The target is the YkuI C-terminal domain-containing protein from Halalkalibacter wakoensis.

Target sequence: MESQFTLTNELTTQLKQTMKTISPDDTFDEMIRKVATDCDRYAFRIYVCDAEGFQQSSNAEKSQDNKWVLIEEGRFKNWSWRPYFLENIVRMNIEKRGFLSDLYTDIERDERIRTYSYPITDNLFLFLDIPYNYLFEQEGLL

Starting nanobody, numbered sequentially along the chain: QVQLQESGGGLVQPGGSLRLSCAASGTSRRLTQAGWYRQAPGKERELVASITRKGTAYYAESVEGRFTISRDNVKNTLYLQMNSLKPEDTAMYYCRDIYSRSWGQGTQVTVSS

Predicted complex (target, then binder):
């Protein structure tokens, strides 16, 4: 059975290891492909934004056949209006750690999701969108 | 981390061209990934072009095909070539290294007849 606390710790641990594999010459799209591989069981969408909410990468998105593809549509869009986005950036800059959001409605999928945010630098942040039912299925009680 | 100074703006007629420059100051480290942003009066700032250290460029849909971002790593300078300018391109233009949160003074581009 997995809680929000356990999920946060697992993601933090995994992303710390994944960041050690990122070359300074990697593009953000190359970075999110590596994250997708290492975080396959957690996330369905992965992207990089700056502190003002400008998306700097494509979306890495998990398709219906569980394969990751890069989707350009999100690049340069601004996501600062999304729930928890600015709050978590402030917290990451103060506490230097990742944060899992409360549930909110994803506009593109019209589904409730959580977003795990992780600081790459003081101005760059990784975002992993996690399905509503991840914790539900992992808790195993239903 | 890198301080940048914008230049090259001006007044042009629709259909005209301008080339913006963005120079890194002093003995700063080389530019990493960098981008051009713009802000029109009463509008939110938008990212219009970015370029990686190795020269891969990305563009907003509104400027793709008309704007070209480039870099000169010897001069540590970023450029934005703007062709086929439209009145809706009128804005203050800013460059910024993607790892910095600081904004420079910008350079004004005004497209009007």
């Amino acid at each position: 059975m997995e809680s929000q606390f356990t999920l946060t710790n697992e993601l933090t641990t995994q992303l710390k290891q994944t960041m050690k594999t990122i070359s300074p010459d990697d593009t953000f799209d190359e970075m999110i492909r590596k994250v997708a591989t290492d975080c396959d069981r957690y996330a369905f969408r992965i992207y990089v934004c700056d502190a003002e909410g400008f998306q700097q990468s494509s979306n890495a998105e998990k398709s219906q056949d569980n394969k990751w593809v890069l989707i350009e549509e999100g690049r340069f869009k601004n996501w600062s209006w999304r729930p928890y986005f600015l709050e978590n950036i402030v917290r990451m800059n103060i506490e230097k750690r990742g944060f899992l959001s409360d549930l909110y409605t994803d506009i593109e999928r019209d589904e409730r999701i959580r977003t795990y945010s992780y600081p790459i630098t003081d101005n760059l942040f990784l975002f992993l969108d996690i399905p509503y039912n991840y914790l539900f299925e992992q808790e195993g009680l239903l | 981390q890198v301080q940048l100074q914008e230049s090259g703006g001006g007044l042009v007629q629709p259909g005209g061209s301008l080339r913006l420059s963005c120079a890194a100051s002093g003995t700063s480290r080389r530019l990493t990934q960098a981008g051009w942003y713009r802000q029109a009066p009463g509008k939110e700032r938008e990212l219009v072009a970015s370029i990686t250290r190795k020269g891969t460029a990305y563009y907003a849909e509104s400027v793709e095909g008309r704007f070209t971002i480039s870099r000169d790593n010897v001069k540590n300078t970023l450029y934005l070539q703007m062709n086929s300018l439209k009145p809706e391109d009128t804005a203050m233009y800013y460059c910024r290294d993607i790892y910095s949160r600081s904004w420079g003074q910008g350079t004004q581009v005004t497209v009007s007849s």

All structures and binding effects here are computed predictions, not experimental findings.

## Trial 1: Positions 58, 96 and 100

The binder changes tyrosine 58 to phenylalanine, arginine 96 to isoleucine and serine 100 to threonine. On the target, Tyr58 (CDR2) rests against Arg75 and Phe76, while in CDR3 Arg96 forms salt bridges with Asp50 and Glu52, and Ser100 makes a backbone hydrogen bond to Asn123.

The combination is a large predicted loss for binding, and no reliable pose emerges. Removing a positive charge beside acidic residues is a plausible cause, though untested alone. The starting design remains the current lead.

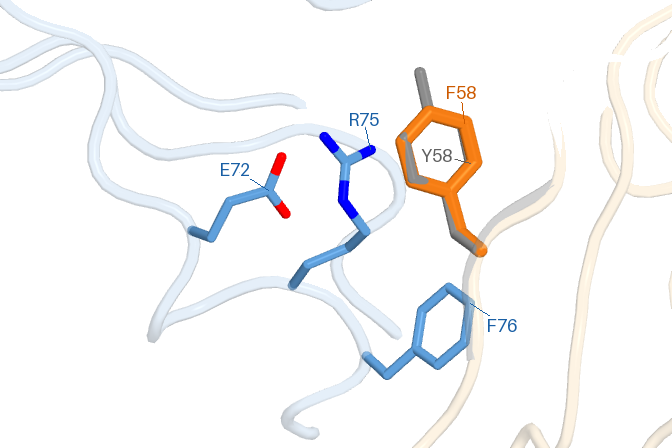
Tyrosine 58 to phenylalanine, overlaid on the earlier pose near the target's Arg75 and Phe76, with the old side chain gray, the new one orange and target residues blue. These views use one predicted model apiece and draw its polar contacts as dashes; some don't hold up in repeat predictions, and the text doesn't count them.

## Trial 2: Positions 52, 99 and 101

The changes are threonine 52 to tyrosine in CDR2, and tyrosine 99 to asparagine and arginine 101 to leucine in CDR3. Thr52 grazes the target's Thr27, Tyr99 contacts its Thr121 and Leu124, and Arg101 its Asn123.

This variant is predicted to bind more tightly and becomes the current lead. Tyr52 lies against the target's Thr27 and Phe28, hydrogen-bonding to the latter's backbone. Asn99 makes no lasting contact, Leu101 still meets Asn123, and the binder's Lys54 gains a salt bridge to the target's Glu30. The added CDR2 contacts may outweigh losses elsewhere.

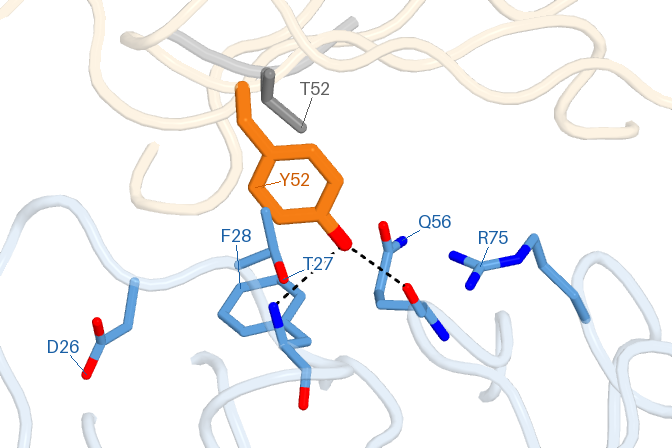
Threonine 52 to tyrosine, near the target's Thr27 and Phe28.

## Trial 3: Positions 52 and 101

Tyrosine 52 goes to serine, and leucine 101 to arginine. The old side chains contact the target's Thr27 and Phe28, and its Asn123, respectively.

Compared with the current lead, the pair produces tighter predicted binding, and both changes carry forward. Ser52 only brushes Thr27, while Arg101 hydrogen-bonds to the target's Asn123 and Asp122 backbone. Either less bulk or the new bonds could be responsible.

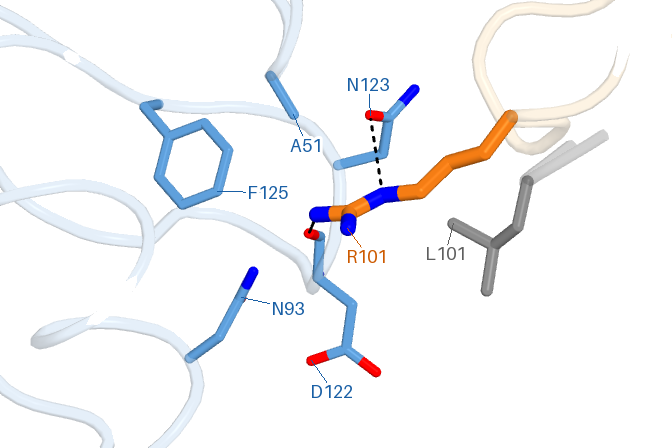
Leucine 101 to arginine, near the target's Asp122 and Asn123.

## Trial 4: Positions 98 and 100

In CDR3, isoleucine 98 goes to glycine and serine 100 to asparagine. Ile98 contacts the target's Gln56 and Leu124 and makes a backbone hydrogen bond to Asn123, which Ser100 grazes.

If the binder takes on both, engagement is expected to be severely impaired, so neither is kept. The model finds no dependable pose. Glycine may empty a hydrophobic contact and loosen the loop, though Asn100 could contribute.

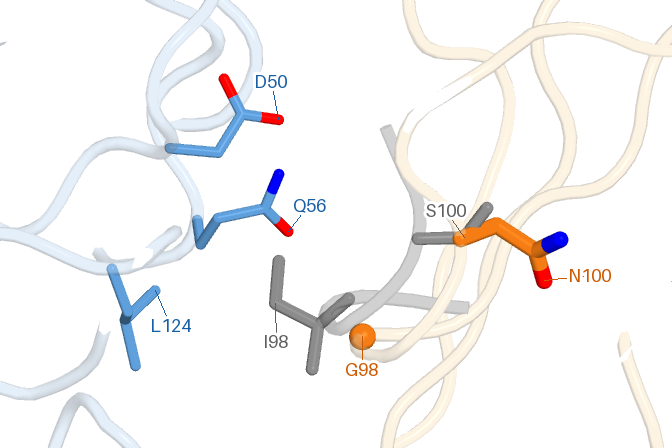
Isoleucine 98 to glycine and serine 100 to asparagine, overlaid on the earlier pose near the target's Gln56 and Leu124.

## Trial 5: Positions 33, 52 and 100

The changes are glutamine 33 to histidine, serine 52 to threonine and serine 100 to glycine. Gln33 (CDR1) contacts the target's Phe28 and hydrogen-bonds to its Gln56. The serines lightly touch its Thr27 and Asn123, respectively.

These changes make predicted binding much worse and are dropped. His33 and Gly100 retain their predecessors' contacts, Thr52 loses its own, and the binder's Arg101 gives up its bond to Asn123. Such modest differences do not explain the size of the decline.

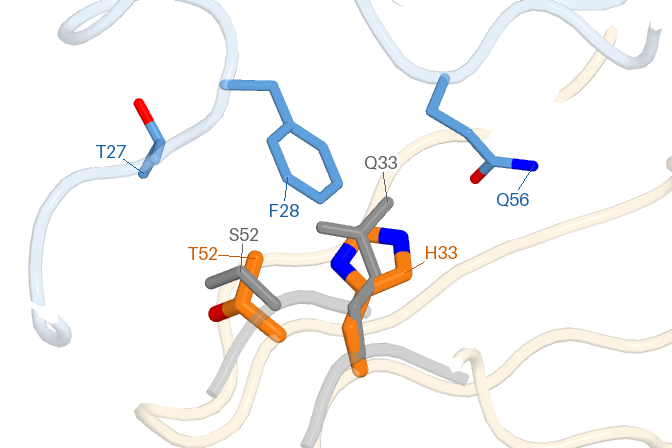
Glutamine 33 to histidine and serine 52 to threonine, near the target's Thr27, Phe28 and Gln56.

## Trial 6: Position 52

Consider serine 52 to aspartate. The serine makes only slight contact with the target's Thr27.

The change greatly helps predicted binding and joins the current lead. Asp52 settles against Thr27. The binder's Arg53 now contacts the target's Asp25 and hydrogen-bonds to its Pro24 backbone, and framework Arg45 reaches its Phe54. Some contacts disappear, including the salt bridge from binder Arg96 to target Asp50. This target loop is acidic, so charge attraction is an unlikely explanation. Aspartate may instead position CDR2 more favorably.

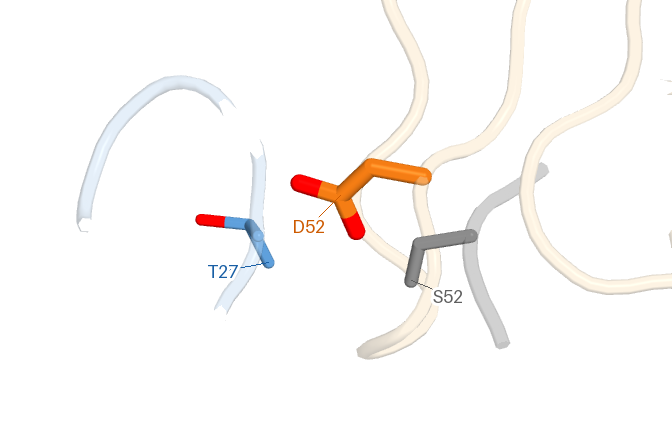
Serine 52 to aspartate, beside the target's Thr27.

## Trial 7: Position 59

Tyrosine 59, which skims the target's Phe76 from CDR2, goes to arginine.

The change is predicted to be binding-neutral and is not kept. Arginine touches Phe76 just as lightly, suggesting a peripheral position.

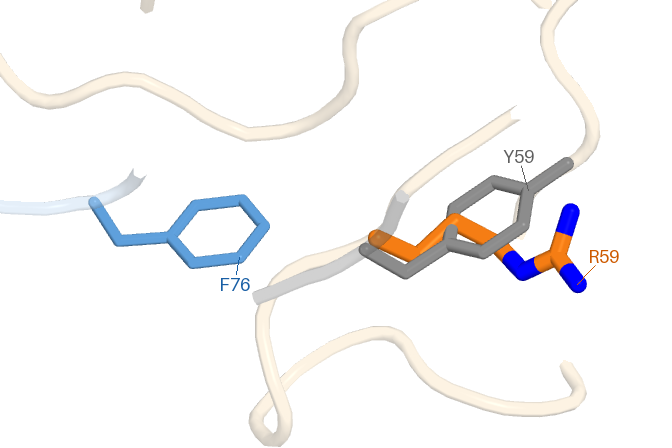
Tyrosine 59 to arginine, beside the target's Phe76.

## Trial 8: Position 101

Arginine 101 goes to proline. In the current lead, the arginine forms a salt bridge with the target's Asp122.

The variant is practically indistinguishable in predicted binding, and Arg101 stays. Proline makes no lasting contact, so the bridge appears dispensable, perhaps because water competes for these charges.

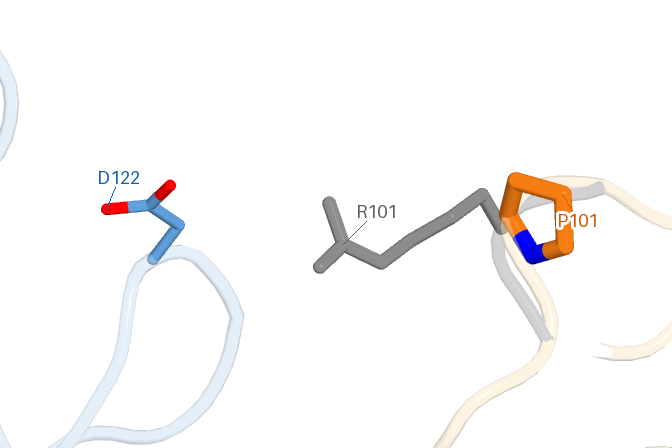
Arginine 101 to proline, beside the target's Asp122.

## Trial 9: Positions 98 and 101

Isoleucine 98 goes to valine and arginine 101 to glutamine. Ile98 sits against the target's Phe28 and Leu124, and Arg101 pairs with its Asp122.

The pair produces roughly equivalent predicted binding, leaving the current lead unchanged. Val98 contacts the target's Gln56 and Leu124, while Gln101 has no stable partner. A slightly smaller branched hydrophobic side chain seems sufficient at 98.

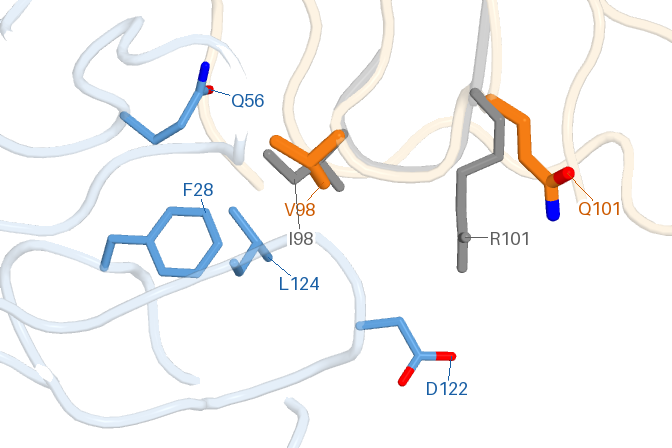
Isoleucine 98 to valine and arginine 101 to glutamine, near the target's Phe28, Gln56, Asp122 and Leu124.

## Trial 10: Positions 52 and 100

Aspartate 52 goes to serine and serine 100 to valine. Asp52 rests on the target's Thr27, and Ser100 grazes its Asn123.

With both changes, engagement is expected to be greatly impaired, and the current lead stands. Ser52 and Val100 only brush those partners. The binder's Gln33 loses its hydrogen bonds to the target's Gln56, although some older contacts return. Undoing trial 6 could account for the decline, leaving valine's share unknown.

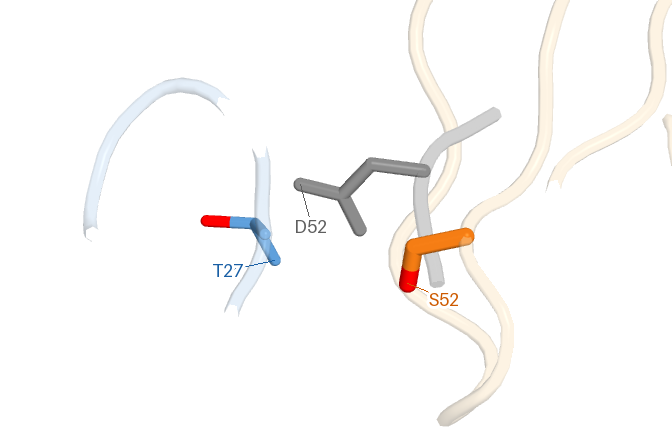
Aspartate 52 to serine, beside the target's Thr27.

## Trial 11: Positions 50, 58 and 98

The changes are serine 50 to glycine, tyrosine 58 to tryptophan and isoleucine 98 to aspartate. On the target, Ser50 (CDR2) grazes Arg75, Tyr58 contacts Glu72 and Arg75, and Ile98 contacts Phe28 and Leu124.

Together they make predicted binding worse and are dropped. Gly50 loses contact, Trp58 lies on Arg75 and Phe76, and Asp98 remains against Phe28 and Leu124. Placing a charge against those nonpolar side chains is probably costly, but that change is not isolated.

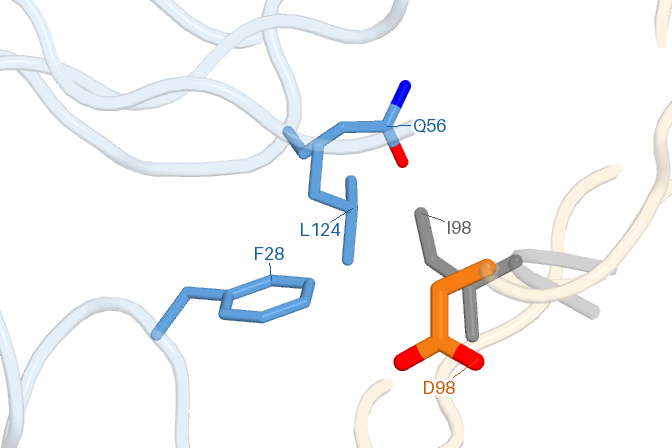
Isoleucine 98 to aspartate, near the target's Phe28, Gln56 and Leu124.

## Trial 12: Positions 58 and 98

Consider tyrosine 58 to alanine with isoleucine 98 to tyrosine. Tyr58 leans on the target's Glu72 and Arg75, and Ile98 on its Phe28 and Leu124.

The pair badly hurts predicted binding and is not kept. Ala58 contacts only the target's Phe76. Tyr98 retains isoleucine's partners, but the bonds from binder Gln33 to target Gln56 vanish. Lost surface at 58, crowding at 98, or both may be responsible.

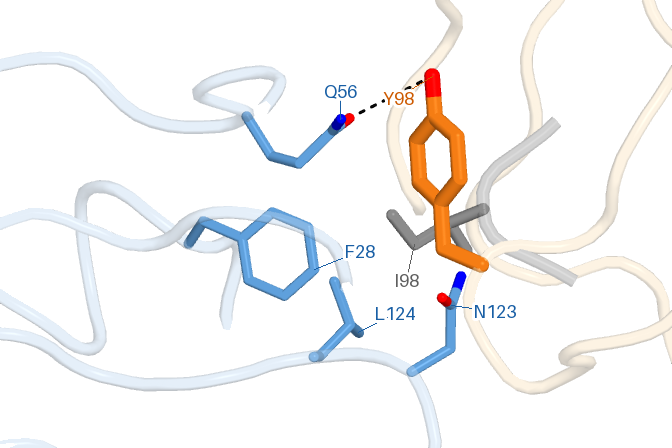
Isoleucine 98 to tyrosine, near the target's Phe28, Gln56 and Leu124.

## Trial 13: Positions 59 and 101

Tyrosine 59 goes to arginine and arginine 101 to leucine. Tyr59 skims the target's Phe76, and Arg101 bridges to its Asp122.

The combination is predicted to be binding-neutral, so the current lead stays. Arg59 still skims Phe76, and Leu101 makes no stable contact. Both positions again look tolerant, which weakens the case for Arg101 driving the gain in trial 3.

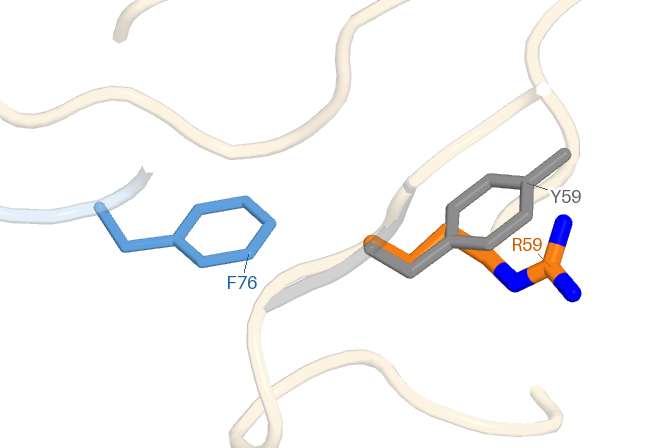
Tyrosine 59 to arginine, beside the target's Phe76.

## Trial 14: Position 50

Serine 50, in light contact with the target's Arg75, goes to tryptophan.

This variant is predicted to bind far more loosely than the current lead and is dropped. No trustworthy pose is found. The large indole ring likely lacks room, showing how a residue with little contact can still be constrained in size.

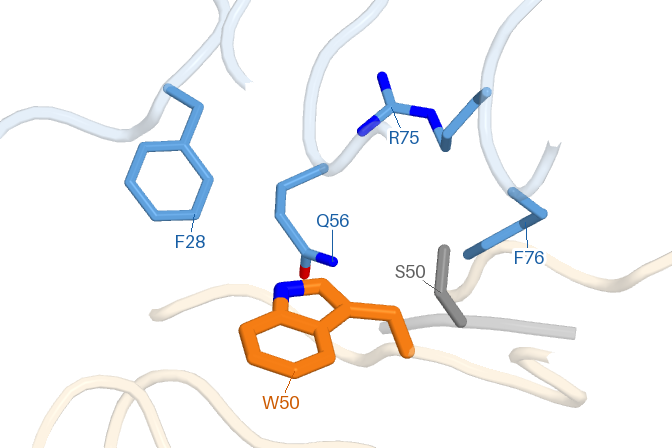
Serine 50 to tryptophan, near the target's Phe28, Gln56, Arg75 and Phe76.

## Trial 15: Position 53

In CDR2, arginine 53 goes to lysine. Arg53 contacts the target's Asp25 and hydrogen-bonds to its Pro24 backbone.

The change produces about equivalent predicted binding, and Arg53 is retained. Lysine preserves both interactions and also touches the target's Asp26 and Thr27. Either long, positive side chain seems to suit this acidic loop.

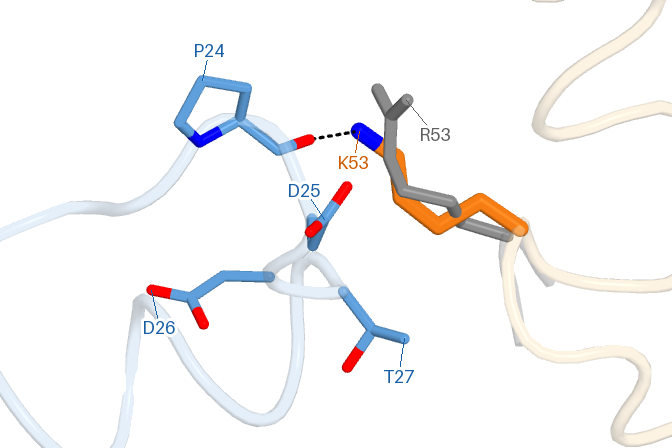
Arginine 53 to lysine, near the target's Pro24, Asp25, Asp26 and Thr27.

## What the target wants

The best design comes from trial 6, with a confidently modelled interface and far better predicted binding than the start. Its net changes are threonine 52 to aspartate and tyrosine 99 to asparagine.

Final sequence: QVQLQESGGGLVQPGGSLRLSCAASGTSRRLTQAGWYRQAPGKERELVASIDRKGTAYYAESVEGRFTISRDNVKNTLYLQMNSLKPEDTAMYYCRDINSRSWGQGTQVTVSS

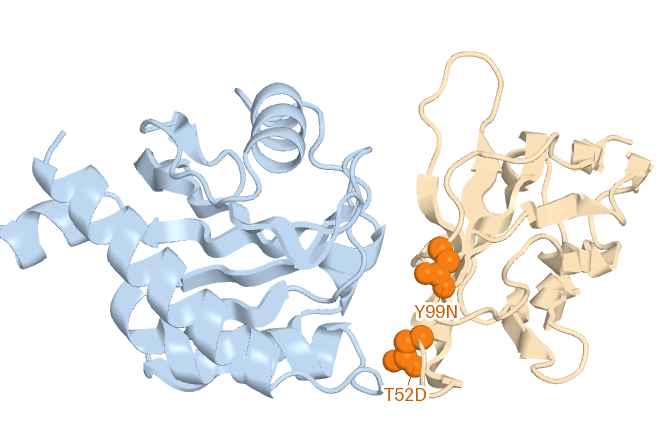
The final complex, with the target pale blue, the binder pale orange and side chains that differ from the start as orange spheres.

The predictions favor a CDR2 with aspartate at 52 against the target's Thr27, the only gain traced to a single change. Beside it, they favor arginine or lysine at 53, and Lys54 pairs with the target's Glu30. In CDR3, they favor isoleucine or valine at 98 against the target's Leu124, and retaining Arg96 opposite its Glu52.

The binder's Gln33 hydrogen-bonds to the target's Gln56, and Tyr58 covers its Glu72 and Arg75. Framework residues, never varied here, complete the modelled interface: Tyr37, Arg45 and Trp103 meet the target's Phe54, while Leu47 and Ala60 meet its Phe76.

Binder positions 59 and 101 tolerate the substitutions tried. The predictions argue against tryptophan at 50 and, less certainly because the changes came in groups, against glycine, aspartate or tyrosine at 98 and against replacing Gln33, Tyr58, Arg96 or Ser100.